# Editing a minibinder against PaxB

The target was the bacterial exotoxin translocation ATP-binding protein PaxB.

Target sequence (possibly a single domain): MQDGVIFSESIARNIAVDDYDIDKKRMRDAAQIACIDEYIDNLPLGYNTKIGQDGLGLSQGQKQRILIARAVYKNPSFIFLDEATNALDANNERHIVKNLDEFYHGKTVVIVAHRLSTVRNADNIVVLEQGIIVEQGTHEELSARRGRYYNLVKNQLELGT

Starting minibinder: MRFKSKEEIREFFRELISSLEPGEQVIIAVEGSELFVEVAAEVAKELAGYEVAIIRYKEFPNN

Computed backbone of the complex, before any changes:
């Protein structure tokens, strides 16, 4: 599976990449978690809309939401996220993060992030600076320590995000 | 801890993933280390195979 690639296919095929027989309910639920279901429903062809190089052009944030829906539809036991919400505005980010938190239940999740607004539930936080592990622990432990992690979270909260 | 090679990053990530219990979440707060992210994603694919979803933000060519 090529990660981060939007194919010249329908939205449905981009969410349910390897399924011969697409589960329409699962597909719509995935789009809802990614907060893109209403956008798709308002398209003249809905999920049959062709996207990618020869079809409908998507914004960076819309492409990212399609990729999130793809991951949710796949329903894997392991999820790796590399700045998955970086292209989103604050309102969409908050909704998607909340939806994904429920999806993460019972799954192994590794998140690589510079936006720390959603890290409170992590069982282990590794803080890297310039290839050096400077701190490691839970949100509560690192917050209480008031070190590098604490300052990163505090600075991001002061920015209103 | 300072990583001196791709192999050290790979080994760290293997140990991190291998130490996780089902349902555990790990957050890696990374600034300025695209090499770490690239290697971490490679290891995730190696260890979890088709049972992994990788969601990476990359700027797409048309935007």
């Amino acid at each position: 599976m090529q990660d981060g690639v939007i194919f010249s296919e329908s939205i449905a095929r981009n969410i349910a990449v390897d399924d011969y027989d697409i589960d329409k309910k699962r597909m719509r639920d995935a789009a809802q978690i990614a907060c893109i279901d209403e956008y798709i429903d308002n398209l003249p062809l809905g999920y049959n809309t062709k996207i990618g190089q020869d079809g409908l052009g998507l914004s960076q944030g819309q492409k990212q939401r399609i990729l999130i829906a793809r991951a949710v539809y796949k329903n894997p036991s392991f999820i790796f996220l590399d700045e998955a919400t970086n292209a989103l505005d604050a309102n969409n980010e908050r909704h998607i993060v909340k939806n994904l938190d429920e999806f993460y239940h019972g799954k192994t999740v590794v998140i690589v992030a510079h936006r720390l607004s959603t890290v409170r539930n992590a069982d282990n936080i590794v803080v890297l600076e310039q290839g050096i592990i400077v701190e490691q622990g839970t949100h509560e432990e690192l917050s209480a320590r008031r070190g590098r992690y604490y300052n990163l979270v505090k600075n991001q909260l002061e920015l209103g995000t | 801890m300072r990583f001196k090679s791709k192999e050290e990053i790979r080994e760290f990530f293997r140990e991190l993933i291998s130490s996780l219990e089902p349902g555990e979440q790990v957050i890696i707060a990374v600034e300025g280390s695209e090499l770490f992210v690239e290697v971490a994603a490679e290891v995730a694919k190696e260890l979890a195979g088709y049972e992994v979803a990788i969601i990476r933000y990359k700027e797409f060519p048309n935007n």

Binding was never measured; all structures and outcomes here are computational predictions.

1. The first mutant made the edit M1R in the starting design. The binder's M1, in the opening loop, formed a backbone hydrogen bond with target I133. Predicted affinity after M1R stood about level with that of the start. R1 kept the same bond, which probably depended little on the side chain. The starting design remained the current lead.

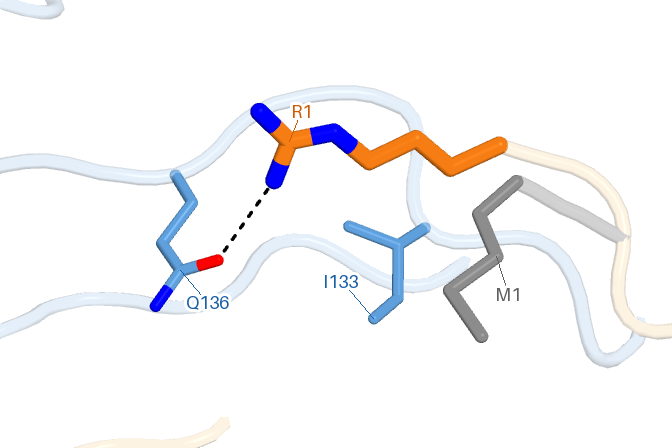
M1R beside target I133 and Q136, with the old side chain gray, the new one orange and target residues blue. Here and below, any dashes link polar atoms that lie close in one sampled model; the discussion ignores those that don't recur across predictions.

2. Q25H/E51L changed two binder positions. Q25, in the first strand, lay against target V109 and made backbone bonds with D123 and N124; loop residue E51 paired with the backbone of target S77 and F78. This mutant was predicted to bind more loosely than the current lead. It could not be placed reliably on the target, so no contacts explained the loss, and neither edit could be singled out. Both were dropped.

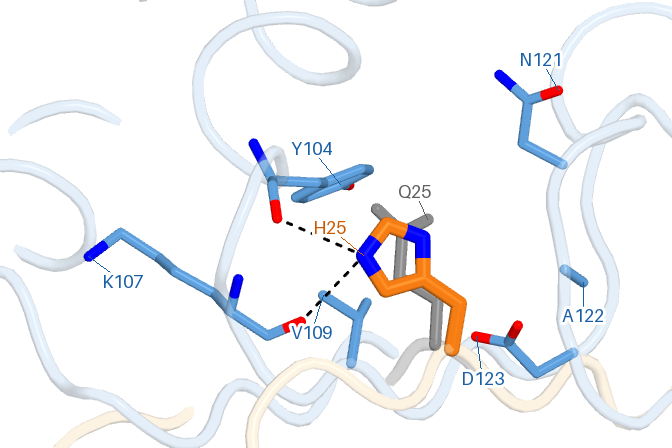
Q25H with target V109, N121, A122 and D123.

3. V52F enlarged a second-strand residue that touched target F78 and hydrogen-bonded through its backbone to target K74. The modelled interaction benefited. F52 kept both contacts and also reached target F80, suggesting that a ring covered this aromatic patch more fully than valine had. V52F was carried forward.

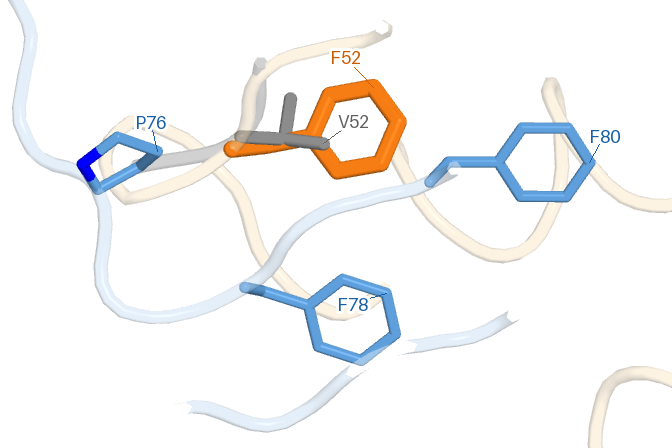
V52F with target P76, F78 and F80.

4. E21H/F36H introduced two histidines. The binder's E21, in a loop, only grazed target T108, while F36, in the second helix, rested on target L128 and G131. After these edits, the binder was expected to bind much as before. H21 made a backbone hydrogen bond to T108, and H36 kept G131 but left L128. A gain and a loss may have cancelled. Neither edit was kept.

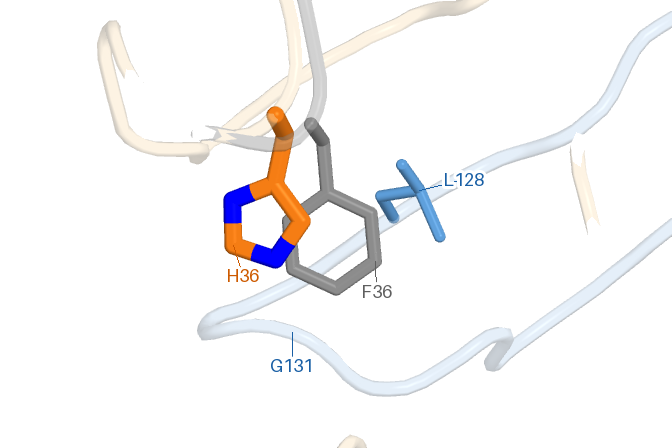
F36H with target L128 and G131.

5. Q25T put a shorter, branched side chain in the first strand, where glutamine touched target V109 and bonded through its backbone to D123 and N124. Computed affinity fell below that of the current lead. T25 retained those contacts and added packing against target I111 and A122, so the contacts did not explain the decline. The edit was set aside.

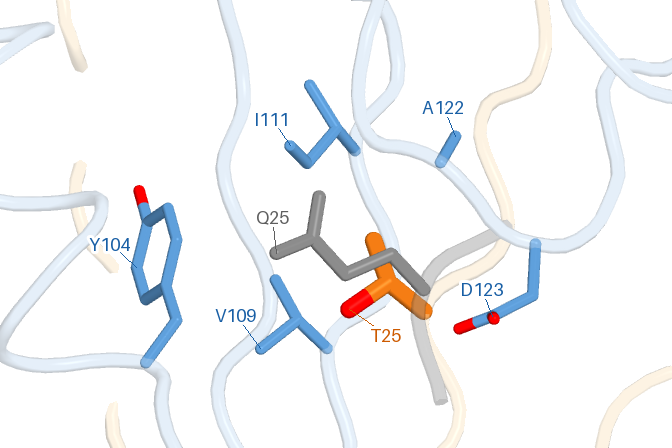
Q25T with target V109, I111, A122 and D123.

6. I27R placed a charge in the first strand, where isoleucine nestled among target I111, V119, A122 and I125. The mutant was predicted to hold the target more loosely. R27 formed a salt bridge with target D101 and a hydrogen bond to the T118 backbone, but lost I125, while binder I28 lost target V112. Fitting a long, charged side chain into this nonpolar site probably cost more than the new bonds returned. I27 stayed.

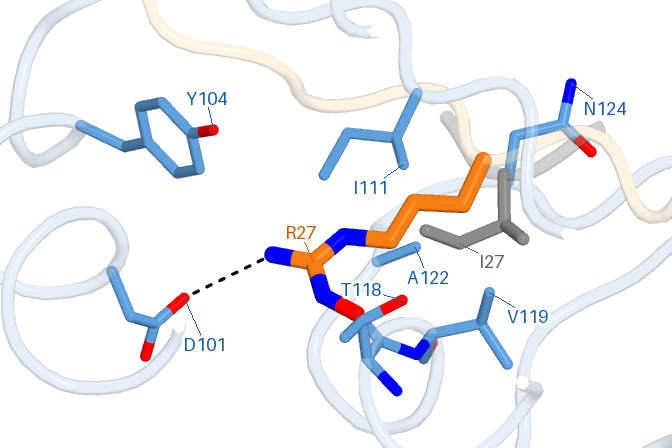
I27R with target D101, I111, T118, V119 and A122.

7. F3A removed a ring from the binder's opening loop, where F3 leaned on target I133 and shared a backbone bond with G131. The predicted interaction suffered badly. No dependable model of the complex emerged, leaving the cause uncertain, though the ring may have anchored the loop or supported the binder's own fold. The edit was discarded.

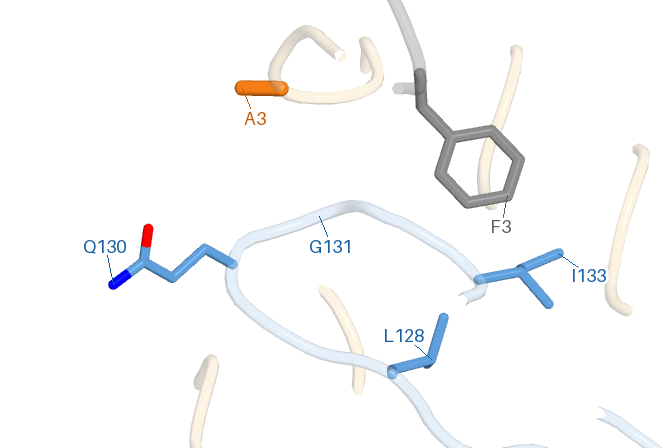
F3A, overlaid on the earlier design's pose, with target L128, G131 and I133.

8. F60Y added a hydroxyl to a loop residue near the binder's C-terminus that touched target Q60 and Q64. After F60Y, binding was expected to be about the same. Y60 kept only Q60, and binder Y57 lost target I68. The polar surroundings seemed to tolerate either ring. The current lead was unchanged.

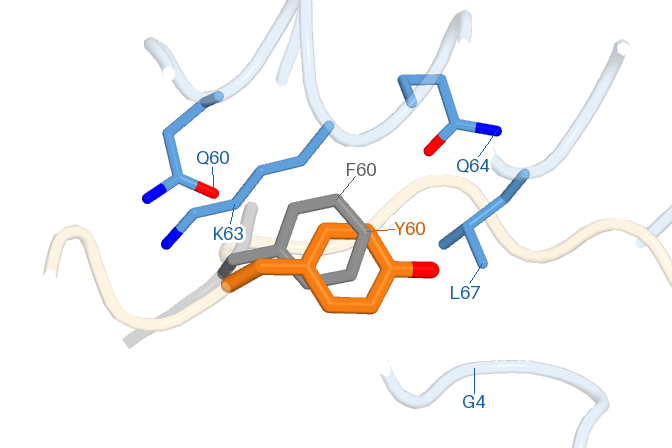
F60Y with target Q60, K63 and Q64.

9. E51F replaced the acidic loop residue just before the binder's second strand. E51 had paired with the backbone of target S77 and F78, and its side chain had also hydrogen-bonded to the S77 backbone. Predicted affinity stood far below that of the current lead. The mutant's position on the target was too uncertain to read contacts from. Phenylalanine cannot make that side-chain bond, and a nonpolar residue may suit this loop poorly, which would also fit Q25H/E51L. E51 was retained.

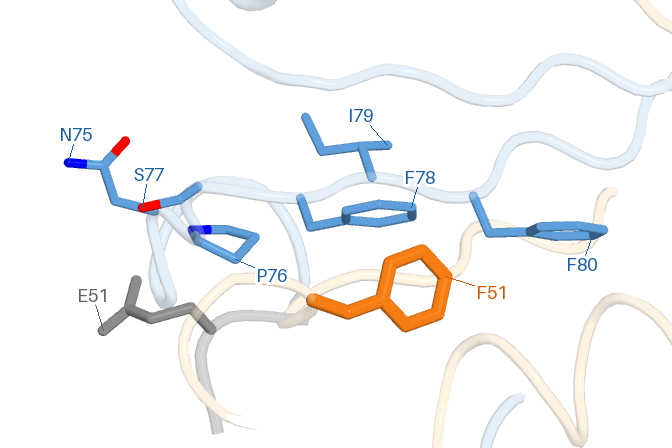
E51F, overlaid on the earlier design's pose, with target P76, S77 and F78.

10. V26L lengthened a first-strand residue that touched target V110 and N124 and paired with the backbone of V109 and I111. This mutant was predicted to bind more tightly. L26 had the same partners, so the contacts gave no clear reason; leucine may simply have filled the space better. V26L joined V52F in the current lead.

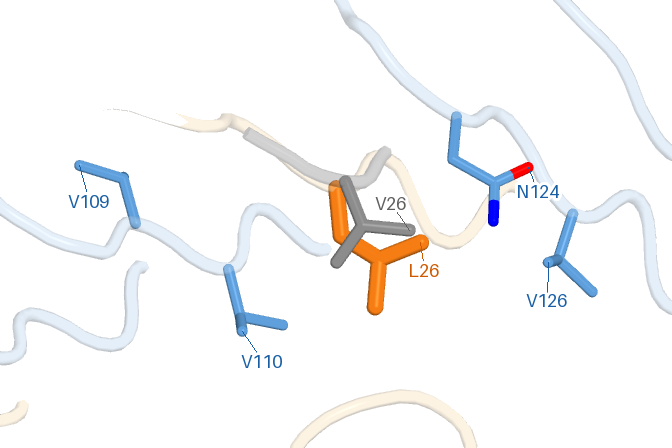
V26L with target V109, V110, N124 and V126.

11. Q25T was tried again, now next to binder L26. Q25 still lay against target V109, with backbone bonds to D123 and N124. The modelled interaction was essentially unaffected. T25 again added target I111 and A122, while binder R2 lost target I132. The edit's effect apparently depended on its neighbour, but the added packing brought no predicted gain in either setting. It was not kept.

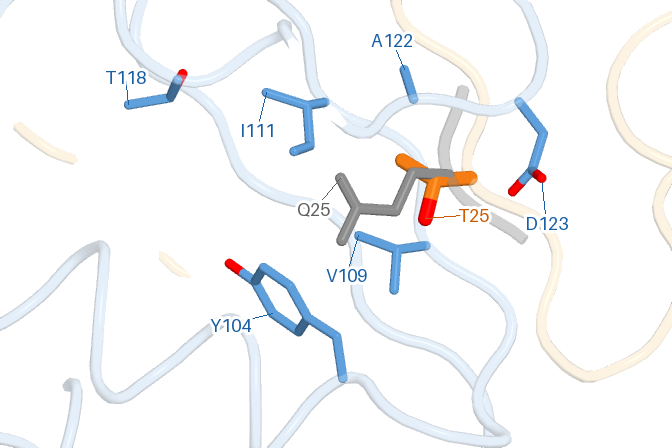
Q25T with target V109, I111, T118 and A122.

12. F36H was made alone, at the second-helix position where phenylalanine rested on target L128 and G131. After F36H, the binder was expected to bind tighter. H36 stayed against G131 and hydrogen-bonded to its backbone, while binder V30 gained contacts with target A113 and H114, and binder S33 with L128. A polar ring may have suited the exposed backbone there. That bond had been absent in E21H/F36H, which also lacked V26L, so either difference could have mattered. F36H was carried forward.

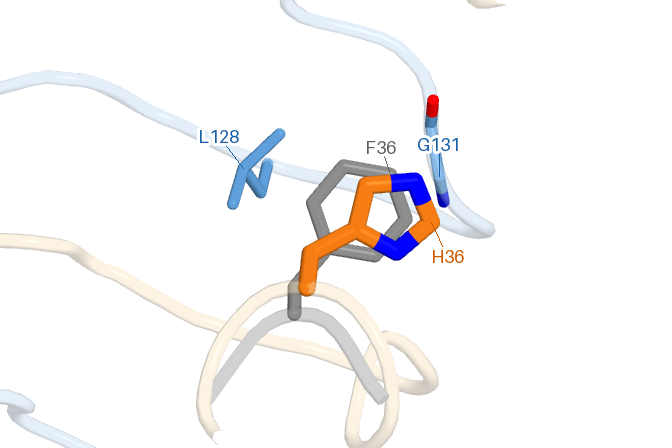
F36H beside target L128 and G131.

13. F52Y added a hydroxyl to the second-strand ring lying against target F78 and F80. Computed affinity dropped far below that of the current lead. Y52 kept F78 and its backbone bond to target K74 but lost F80, and binder S33 and Y50 lost hydrogen bonds to the target. The hydroxyl probably fitted the nonpolar patch poorly and displaced the ring. F52 stayed.

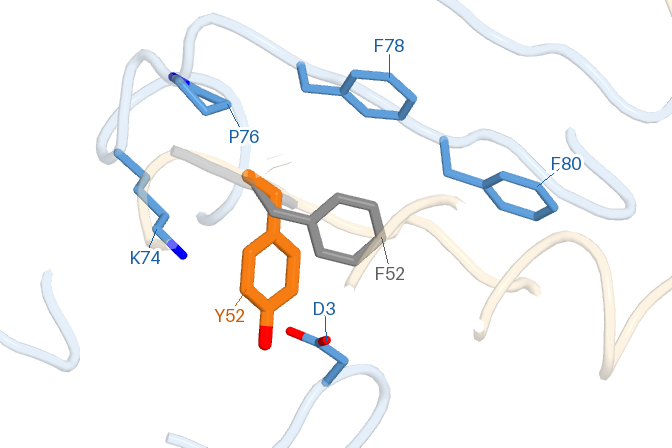
F52Y with target K74, F78 and F80.

14. A29F/H36Q altered the first strand and second helix. A29 touched target V127 and paired with the backbone of V126 and L128; H36 bonded to target G131. The mutant was predicted to bind much like the current lead. F29 spread across a broad target surface that included H114, L116, Y149 and L152. However, Q36 lost G131 and only brushed L128, and binder M1 and F3 lost contacts with target I133. Gains may have offset losses, although neither edit was tested alone. Both were dropped.

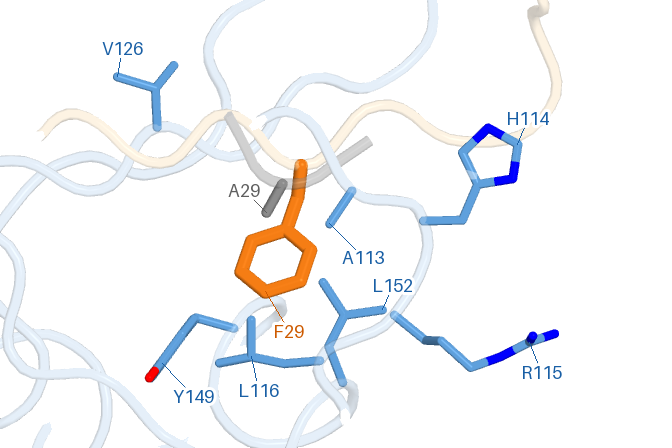
A29F with target H114, L116, Y149 and L152.

15. F12W/I27T enlarged one side chain and shrank another. F12, in the first helix, touched target I133; I27, in the first strand, sat among target I111, V119, A122 and I125. The predicted interaction benefited. W12 reached target V126 as well as I133, whereas T27 gave up its side-chain packing but kept its backbone bonds with target N124 and V126. The larger ring may have added useful packing while threonine preserved the strand, but their separate effects were unknown. Both edits entered the current lead.

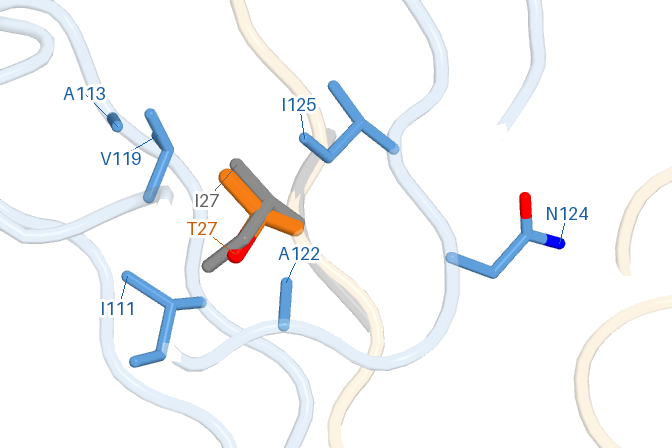
I27T with target I111, V119, A122 and I125.

16. E51D shortened the acidic loop residue that bonded to the backbone of target S77 and F78. After E51D, the binder was expected to bind about as before. D51 kept those bonds, added another to S77 and settled against target P76 and S77, while binder I55 lost target I68. Either carboxylate seemed able to serve here. The edit was not adopted.

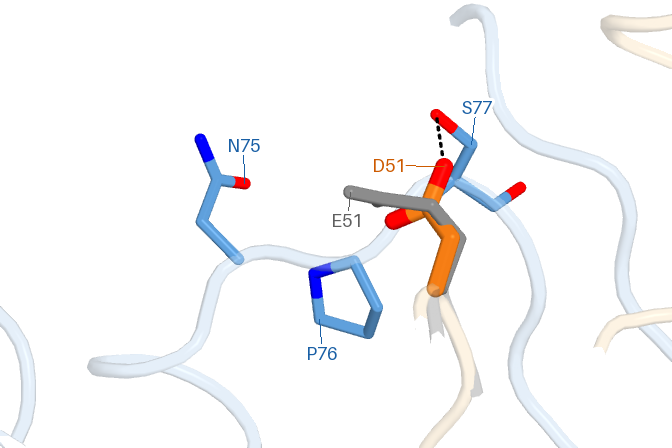
E51D with target N75, P76 and S77.

The best design was mutant 15, which carried F12W/V26L/I27T/F36H/V52F. It was predicted to bind far better than the start, and its interface was modelled with confidence.

Final sequence: MRFKSKEEIREWFRELISSLEPGEQLTIAVEGSELHVEVAAEVAKELAGYEFAIIRYKEFPNN

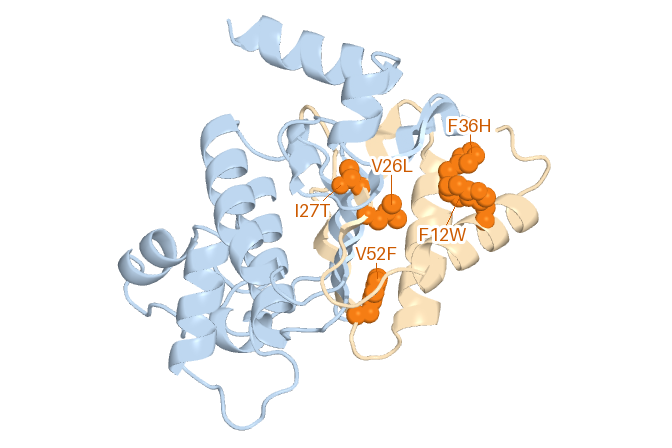
The final complex, with the target pale blue, the binder pale orange and side chains that differ from the start as orange spheres.

Overall, the predictions favored a binder that paired backbones with PaxB and covered the adjoining nonpolar surfaces. Binder residues 24–31 ran between target segments V109–A113 and D123–Q130, while binder residues 51–57 followed target S77–D82. The preferred side chains were phenylalanine at 52, against target F78 and F80; leucine at 26, against target V110; and, alongside that leucine, histidine at 36, bonding to target G131. Tryptophan at 12 and threonine at 27 were favored as a pair. The models also favored keeping phenylalanine at 3, on target I133, and an acidic residue at 51, beside target S77.

The predictions argued against alanine at binder position 3, arginine at 27, a nonpolar ring at 51 and a hydroxyl on the ring at 52, and gave no reason to replace Q25. Positions 1 and 60 tolerated the edits tried. Extra contacts alone, as with T25 or the R27 salt bridge, did not ensure tighter predicted binding.